# An antibody Fv against a bacterial DUF4160 protein

The target, a bacterial DUF4160 domain-containing protein, had this sequence: MSPTVFQDGGYRFSFFSREESRMHVHVHHGNGEAKFWLEPEIELAENYVLNSRRISVARDLIRRHEDEIRAAGKAHFGGGSY

The starting antibody Fv was: VH: EVQLVESGGGVVQPGRSLRLSCAASGFTSSNDDMHWVRQAPGKGLEWVAVIDGGDGDKYYADSVKGRFTISRDNSKSTLYLQMNNLRAEDTAVYYCARSRWVRDSSGYYIYEGPEYWGQGTLVTVSS VL: QSVLTQPPSVSAAPGQKVTISCSGSSSISDLRYVSWYQQLPGTAPKLLIYDFNKRPSGIPDRFSGSKSGTSATLGITGLQTGDEADYYCGTLGDDYVSMVFGGGTKLTVL

Predicted complex (target, then binder):
Amino acid sequence: MSPTVFQDGGYRFSFFSREESRMHVHVHHGNGEAKFWLEPEIELAENYVLNSRRISVARDLIRRHEDEIRAAGKAHFGGGSY
Amino acid sequence: EVQLVESGGGVVQPGRSLRLSCAASGFTSSNDDMHWVRQAPGKGLEWVAVIDGGDGDKYYADSVKGRFTISRDNSKSTLYLQMNNLRAEDTAVYYCARSRWVRDSSGYYIYEGPEYWGQGTLVTVSS
Amino acid sequence: QSVLTQPPSVSAAPGQKVTISCSGSSSISDLRYVSWYQQLPGTAPKLLIYDFNKRPSGIPDRFSGSKSGTSATLGITGLQTGDEADYYCGTLGDDYVSMVFGGGTKLTVL
């Protein structure tokens, strides 16, 4: 299970430990999951089962927690480890 | 074009049940959420329940959870609120209301709070 | 439980400007989804503002909305005696599906 960066309103945000060069964050809600790119800007990358309303909420939560997510993402992706 | 008409209110004793209906015209359900909102005499608005237009998921205020059930019948364009084990504090005008998620210029949906409201139906719980 | 706090009353003379505040508890820290409602006596609420600063069709531009931090504001300019009503803010609850309303503000136009 990937460590939780933050959780709000049934939405859980985490980084996967797989190697990828572009900074991103995963969001889980219920049975669904989506991936958002963080660079160059916050943008939906992939979506599995989340409806468009949940995608919009997830994007807004990423923006609200942007500093926290970007800081955790730099530690995760820039260091090559947790 | 959207019209909402509530019915089923009345005077009942505590512990009894009532079923409210909300007839909708011009209703389309793909992105529309349907709410019940109540207002006790001389008091403010209190959200009661919603049924999600997408997945049909149901959410309730803590004050009614376990006693009230929201449902809808899309073939009849009708929203229901089954109210069981009624209490004096449930006395209120009950409104049905429709909210929707509107696609913005970036392609994401934004929440448009309830725009369409019925005129309400009065429920009085009194011994 | 999530709380939206409004002043119980405000007043101003015809033609003047008034603002009504709506402050969220820590569990409603993002007021992007704030909506404002006018309730004239004996009538159902009417949506004035959604998405904190957007007006539905038919709402005049003398009604405006804004937000800053955990606070949202309804502004009304060019007050008319017909604006005398109760005003409510509302937003999505902390699950982003349910709703919460403020306690309401009575506007008196004197």
């Amino acid at each position: 299970m990937s460590p939780t960066v933050f959780q709000d309103g049934g939405y859980r945000f985490s980084f996967f430990s797989r190697e990828e060069s572009r900074m991103h964050v995963h969001v889980h809600h219920g049975n669904g999951e989506a991936k958002f790119w963080l660079e160059p800007e916050i943008e939906l990358a992939e979506n599995y089962v989340l409806n468009s309303r949940r995608i919009s909420v997830a994007r807004d939560l990423i923006r609200r927690h942007e500093d926290e997510i970007r800081a955790a993402g730099k530690a995760h992706f820039g260091g090559g480890s947790y | 074009e959207v019209q909402l008409v509530e019915s089923g209110g009345g005077v009942v004793q505590p512990g009894r049940s009532l079923r409210l209906s909300c007839a909708a015209s011009g209703f389309t359900s793909s992105n529309d959420d349907m709410h019940w909102v109540r207002q006790a005499p001389g008091k403010g608005l209190e959200w009661v329940a919603v049924i999600d237009g997408g997945d049909g998921d149901k959410y309730y205020a803590d004050s009614v959870k376990g006693r009230f059930t929201i449902s809808r019948d899309n073939s009849k364009s009708t929203l229901y609120l089954q109210m069981n084990n009624l209490r004096a504090e449930d006395t209120a005008v009950y409104y049905c209301a429709r909210s929707r998620w509107v696609r913005d210029s970036s392609g994401y949906y934004i929440y448009e709070g309830p725009e369409y409201w019925g005129q309400g139906t009065l429920v009085t719980v009194s011994s | 439980q999530s709380v939206l706090t409004q002043p119980p009353s405000v007043s101003a003379a015809p033609g003047q400007k008034v603002t009504i505040s709506c402050s969220g508890s820590s569990s409603i820290s993002d007021l992007r989804y704030v909506s404002w409602y006018q309730q004239l006596p004996g009538t159902a609420p009417k949506l004035l503002i959604y998405d904190f600063n957007k007006r539905p069709s038919g709402i005049p531009d003398r009604f405006s909305g804004s937000k800053s931090g955990t606070s949202a504001t309804l502004g009304i300019t060019g007050l008319q005696t017909g604006d005398e009503a109760d005003y409510y803010c509302g937003t999505l609850g902390d699950d982003y599906v349910s709703m919460v309303f403020g306690g309401g503000t009575k506007l008196t136009v004197l």

The starting site centered on a helical stretch of the target, S52 to R64, rich in arginine, with D8, G9 and Y11 alongside. Antibody residues are marked VH or VL and numbered sequentially along each chain; unmarked residues belong to the target. Every structure and binding outcome here was computed, not measured. Each mutant was compared with the parent sequence, meaning the best design so far.

## CDR-H3 and the surrounding loops

The first mutant combined VH Y109L, VH I110V and VL M99L. VH Y109 had rested against S52 and hydrogen-bonded to S56 through its backbone, while the other two had no steady contact. The mutant came out behind in the prediction. It could not be placed reliably on the target, leaving the cause unclear.

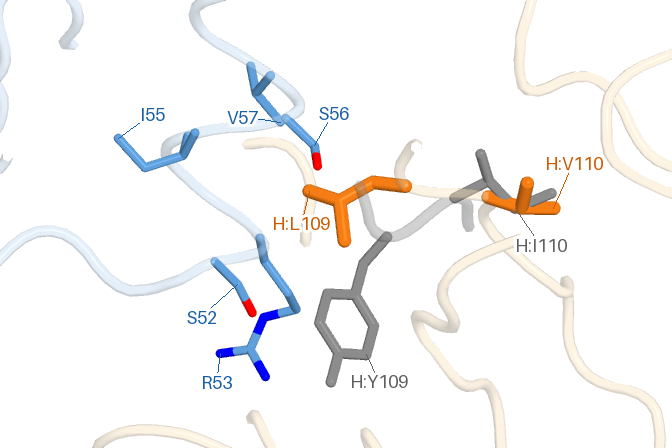
VH Y109L and I110V are overlaid on the parent pose near S52, S56 and V57, with old side chains gray, new ones orange and target residues blue. In every panel, a dashed line is a polar contact in that particular model; some don't hold up in repeat predictions, and the text doesn't count them.

Next came VH Y108W and VL Y96F. VH Y108 had lain against I55, S56 and R59. VL Y96 had hydrogen-bonded to D8 and R64 and nestled among G9, Y11, V57 and L61. The predicted effect was strongly negative, and no dependable pose emerged. Phenylalanine lacks tyrosine's hydrogen-bonding hydroxyl, a plausible cost, though the bulkier tryptophan may also have mattered.

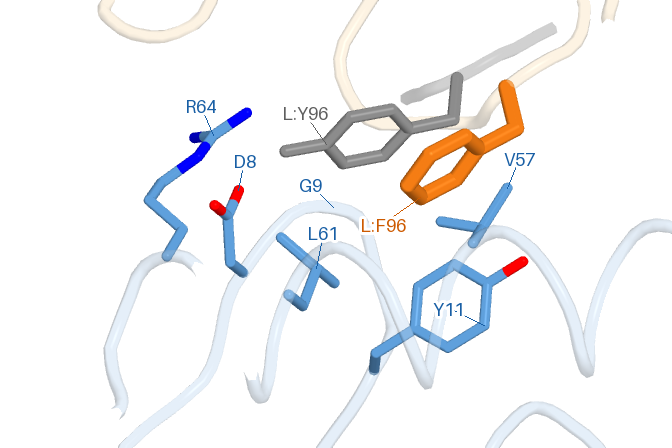
VL Y96F is overlaid on the parent pose among D8, Y11, L61 and R64.

VH G53S, Y59N and S106F replaced residues that had, respectively, grazed R53, grazed R54 and hydrogen-bonded to R59. The prediction was essentially unchanged, and the parent sequence stayed. None of the new residues held a steady contact, suggesting that the old contacts had contributed little.

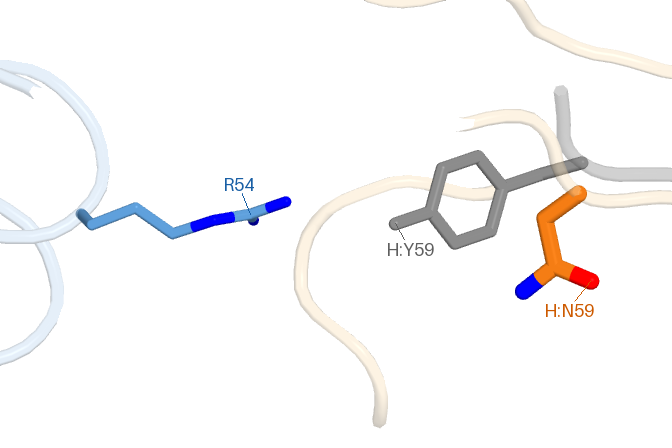
VH Y59N is shown beside R54.

Another mutant carried VH W101Y, VH Y109W and VL D30Y. VH W101 had packed against R53 and V57, VH Y109 against S52, and VL D30 had formed a salt bridge with R64. By the model, it was much less likely to bind. Its pose was uncertain, but losing a complementary charge while resizing two aromatic rings could have spoiled the fit.

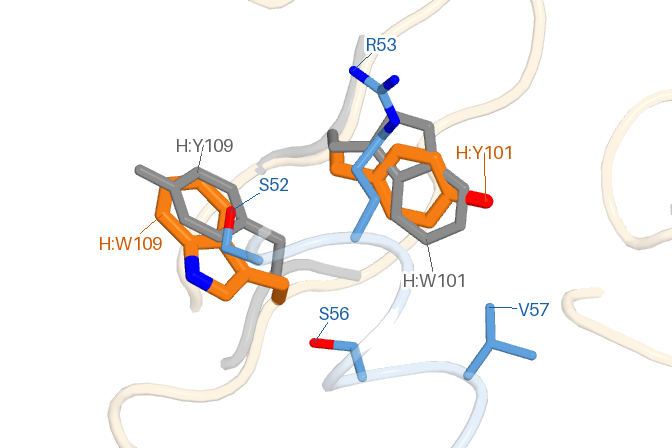
VH Y109W and W101Y are overlaid on the parent pose near S52, R53, S56 and V57.

VH G53Y and Y109S altered the glycine brushing R53 and the tyrosine at S52 and S56. This pair fell far behind in the prediction, without a trustworthy pose. A ring may have crowded the space around the glycine, while serine offered little surface for packing.

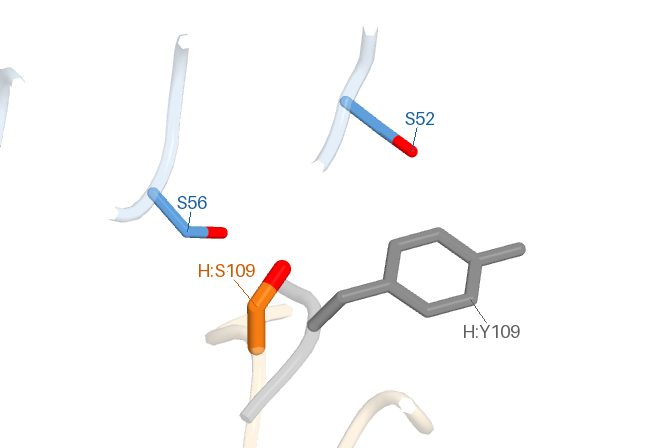
VH Y109S is overlaid on the parent pose beside S52 and S56.

## CDR-H2, CDR-H3 and the helical face

VH G54E was paired with VL S29T. The glycine had only skimmed R53, and the serine had hydrogen-bonded to R64. The predicted effect was positive, and both changes entered the parent sequence. VH E54 lay against N51 and S52 and hydrogen-bonded to the side chain and backbone of S52. VH D52 gained a hydrogen bond to N51, while VL T29 made no steady contact. A carboxylate suits the exposed hydrogen-bond donors at the start of a helix, a likely explanation, although neither change was tested alone.

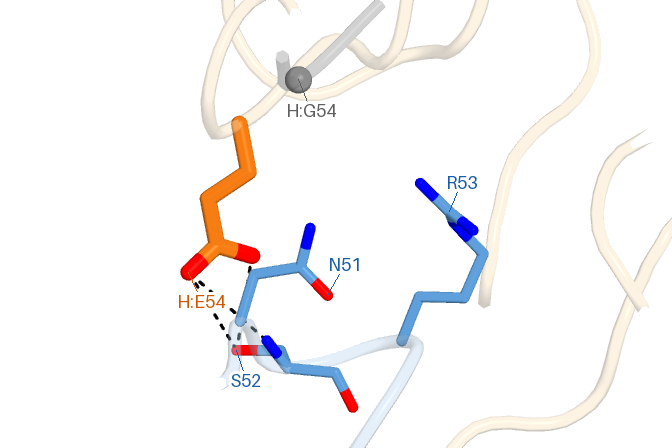
VH G54E is shown with N51, S52 and R53.

VH D52E, Y109L and I110V followed. VH D52 had bonded to N51 and formed a salt bridge with R53, VH Y109 had packed against S52 and S56, and VH I110 had no lasting contact. The mutant came out behind in the prediction. Its pose shifted: VH E52 reached both R53 and R54, and VH L109 packed on S56 and D60, with backbone bonds to D60 and R64. VH V110 grazed R64, and VH D55 took over the packing on N51 and the backbone bond to S52 from VH E54. These contacts did not obviously explain the loss.

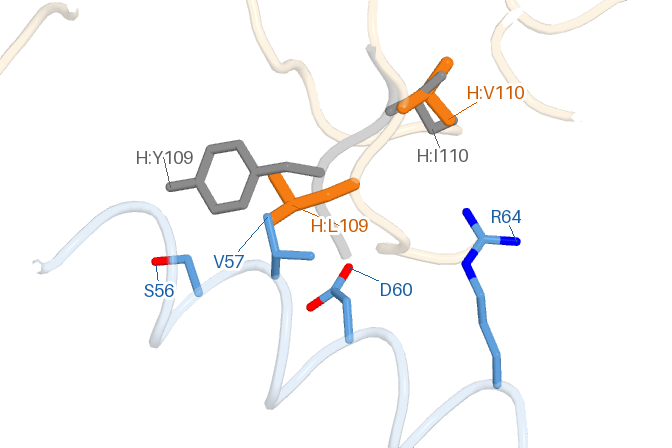
VH Y109L and I110V appear near S56, V57, D60 and R64, with the parent overlaid on the mutant's pose.

VH E54G and Y108I replaced the glutamate at N51 and S52 and the tyrosine then resting on R59. The model rated binding far less likely and gave no reliable pose. Removing a hydrogen-bond acceptor along with a flat ring suited to lying against arginine may have weakened two separate patches.

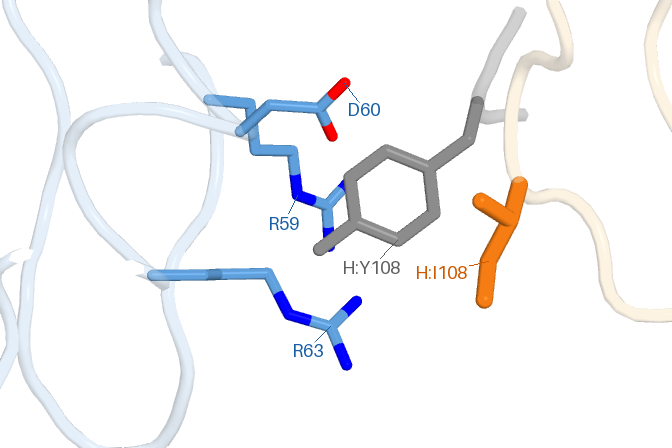
VH Y108I is overlaid on the parent pose near R59, D60 and R63.

VH S29F, at a CDR-H1 position without steady contact, was combined with VH D52E, facing N51 and R53, and VH Y109L, facing S52 and S56. The predicted effect was strongly negative, with no convincing placement. The phenylalanine might have disturbed its own loop, but no contacts were available to confirm this.

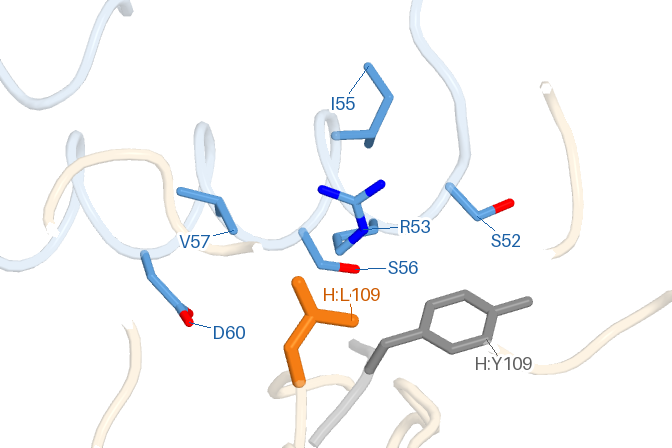
VH Y109L is overlaid on the parent pose near S52, S56, V57 and D60.

VH Y59D and Y108E put acids in place of tyrosines, the first by then hydrogen-bonded to R54 and the second packed against R59. Binding became less likely, by the model. VH E108 formed a salt bridge with R63, but VH D59 had no steady partner. VH Y109 also lost its packing on S52, as did VL Y96 on L61. The new charge pair apparently did not repay these losses.

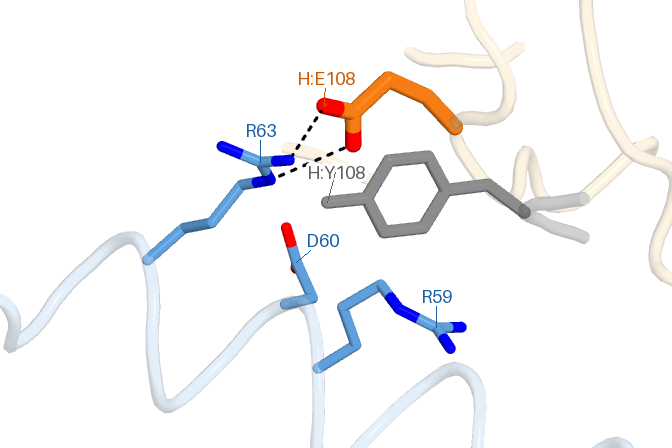
VH Y108E is shown with R59, D60 and R63.

The next mutant contained VH W101E, VH Y108G and VL V97W. The tryptophan had covered R53, S56 and V57, the tyrosine R59, and the valine R53. It came out far behind in the prediction, its pose unresolved. Stripping two rings from CDR-H3 probably sacrificed packing, and the new light-chain tryptophan may have added crowding.

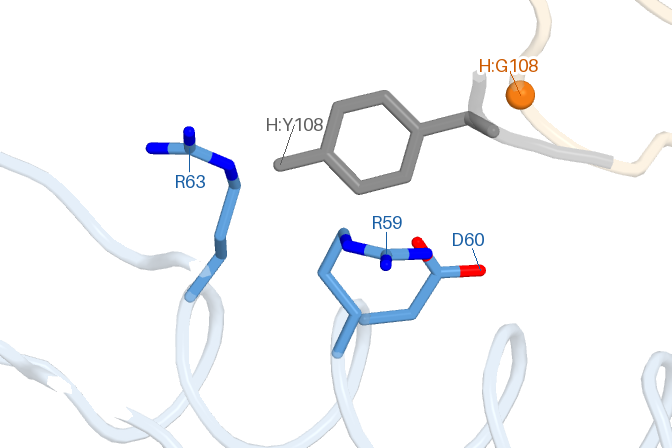
VH Y108G is overlaid on the parent pose near R59, D60 and R63.

VH E54G was then combined with VH I110V, changing the glutamate bonded to S52 and an isoleucine without steady contact. The predicted effect was negative. Neither new residue engaged the target, VH D52 lost its bond to N51, and VH W101 no longer packed on S56. This supported a role for the glutamate, although the valine could have shared in the loss.

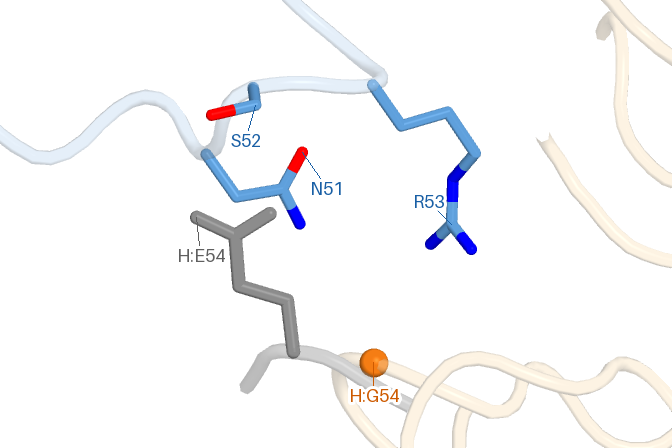
VH E54G is shown with N51, S52 and R53.

VH D52E and Y109L, at the contacts with N51, R53, S52 and S56, were next joined by VL F52N, which had no steady target contact. This mutant came out ahead in the prediction and became the parent sequence. The pose shifted, with VH E52 forming salt bridges to R53 and R54, and VH D55 taking over the N51 packing and S52 backbone bond from VH E54. VH L109 packed against S56, V57 and D60, its backbone bonding to D60 and R64. Glutamate's longer reach and leucine's fit on the helix plausibly helped. Yet the same pair had lost alongside VH I110V or VH S29F, so the third change mattered, even though VL N52 stayed out of contact.

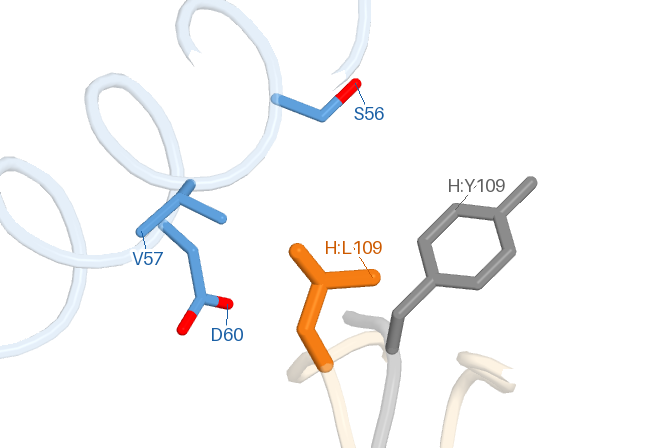
VH Y109L appears near S56, V57 and D60, with the parent overlaid on the mutant's pose.

## The rim and the contact loops

VH K58T, VL N53S and VL G93D all changed residues without a steady target contact. The mutant was more likely to bind, by the model, and all three were carried forward. The new residues made no steady contacts either. A more negative antibody might suit this arginine-rich site, but that remained conjecture.

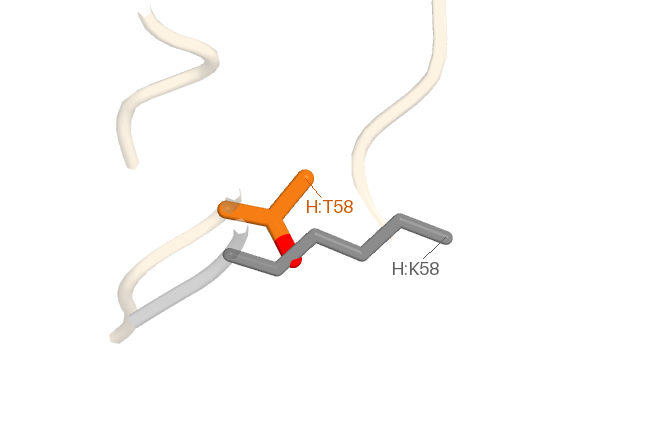
VH K58T is shown with no target residue close enough to draw.

VH E52Y and E54Q replaced the glutamate paired with R53 and R54 and the one hydrogen-bonded to S52. The predicted effect was strongly negative, and the pose could not be trusted. Both replacements were neutral, so lost attraction to the arginines was a likely cause, perhaps compounded by tyrosine's bulk.

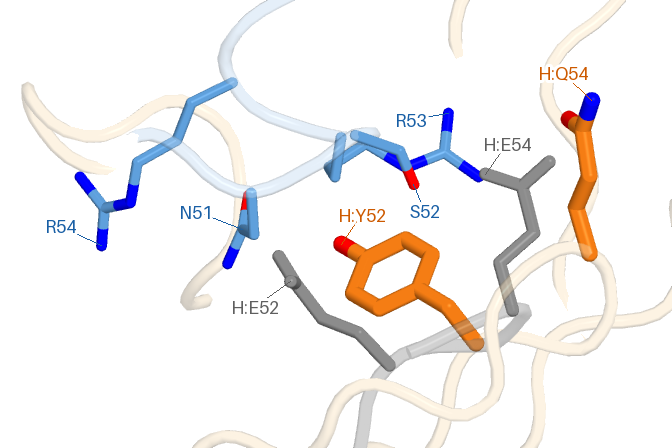
VH E52Y and E54Q are shown with N51, S52, R53 and R54.

VH D55F, S106D and Y108T were made together. The aspartate had packed on N51 and bonded to S52, the serine's backbone had bonded to R63, and the tyrosine now lay against R63 and R64. The model found binding far less likely and settled on no pose. Phenylalanine could not replace aspartate's hydrogen bonds, and threonine would have covered less of the arginines; either might have been costly.

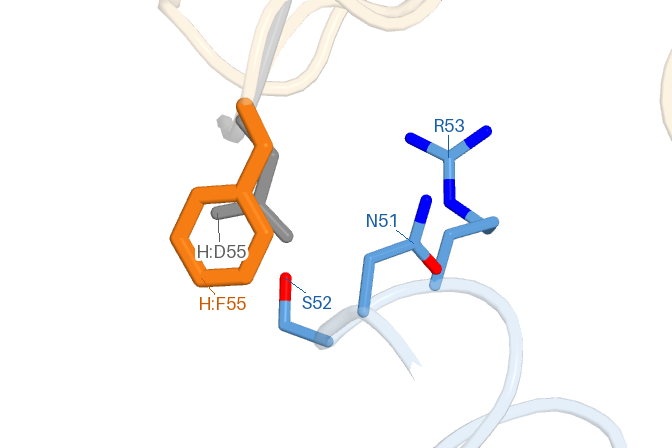
VH D55F is overlaid on the parent pose near N51, S52 and R53.

VH G53Y, D57Q and S106W changed a light touch on R53, a hydrogen bond to N51 and the backbone link to R63, respectively. The mutant finished far behind in the prediction. VH W106 kept the backbone bond, but VH Y53 found no steady partner and VH Q57 merely brushed N51 and R54. VH D55 exchanged its bonds to S52 for bonding to N51, suggesting that the loop's hold on the helix had been disturbed.

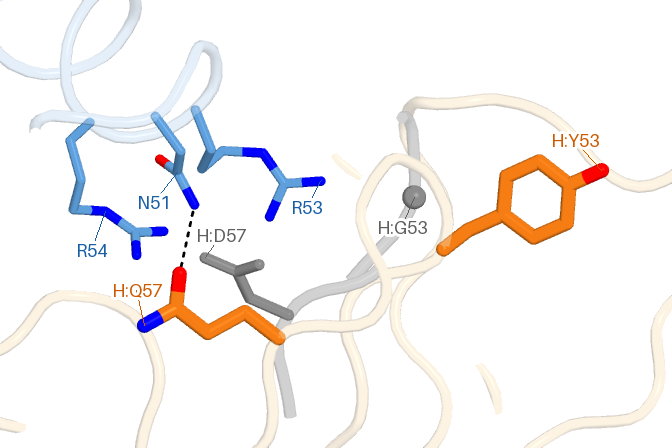
VH D57Q and G53Y are shown with N51, R53 and R54.

VH Y108W was paired with VL D95L. The tyrosine had packed against R63 and R64, while the aspartate had touched and hydrogen-bonded to H29, with a backbone bond to Y11. The predicted effect was strongly negative. VH W108 retained the packing, and VH R103 gained a salt bridge to D60, but VL L95 only rested against H29. The lost hydrogen bonds offered the clearest explanation, although VH Y108W had also appeared in an earlier large loss.

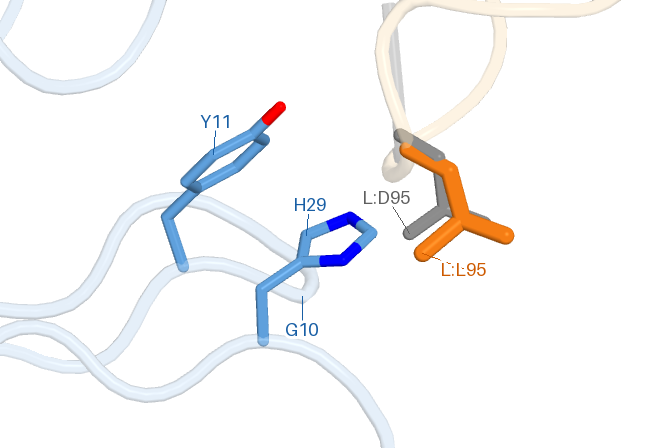
VL D95L is shown with G10, Y11 and H29.

## What the target wants from a binder

The best design carried VH D52E, G54E, K58T and Y109L with VL S29T, F52N, N53S and G93D. It came out far ahead of the start in the prediction, with a confidently modelled interface.

Its sequence was: VH: EVQLVESGGGVVQPGRSLRLSCAASGFTSSNDDMHWVRQAPGKGLEWVAVIEGEDGDTYYADSVKGRFTISRDNSKSTLYLQMNNLRAEDTAVYYCARSRWVRDSSGYLIYEGPEYWGQGTLVTVSS VL: QSVLTQPPSVSAAPGQKVTISCSGSSSITDLRYVSWYQQLPGTAPKLLIYDNSKRPSGIPDRFSGSKSGTSATLGITGLQTGDEADYYCGTLDDDYVSMVFGGGTKLTVL

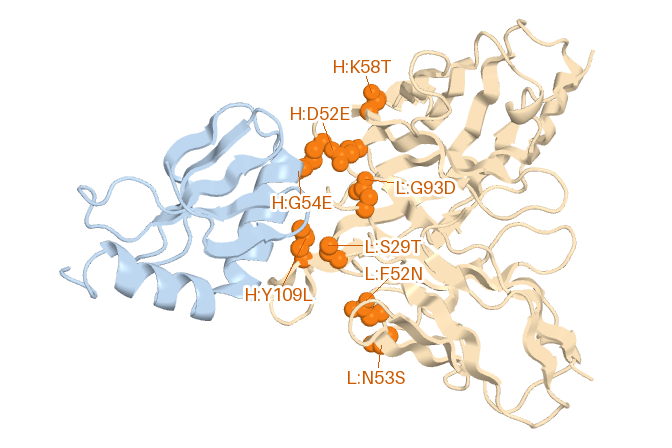
The final complex shows the target in pale blue, the antibody in pale orange and side chains that differ from the start as orange spheres.

The predictions favored an acidic CDR-H2 at the start of the helix: VH E52 for R53 and R54, VH E54 and D55 for S52, and VH D57 for N51, with VH D33 of CDR-H1 also pairing with R53. Along the helix they favored packing, with VH W101 on R53, VH Y108 on R63 and R64, and, in the right sequence context, VH L109 on S56, V57 and D60. On the strand side, VL Y96 supplied a ring for Y11, V57 and L61 and hydrogen-bonded to D8, while VL D95 engaged Y11 and H29 and VL R32 paired with D8.

The predictions disfavored mutants that neutralized the CDR-H2 acids or VL D95, put tyrosine at VH 53, carried VH I110V, or replaced VH W101, VH Y108 or VL Y96. Because changes always came in groups, these preferences described combinations more securely than single residues.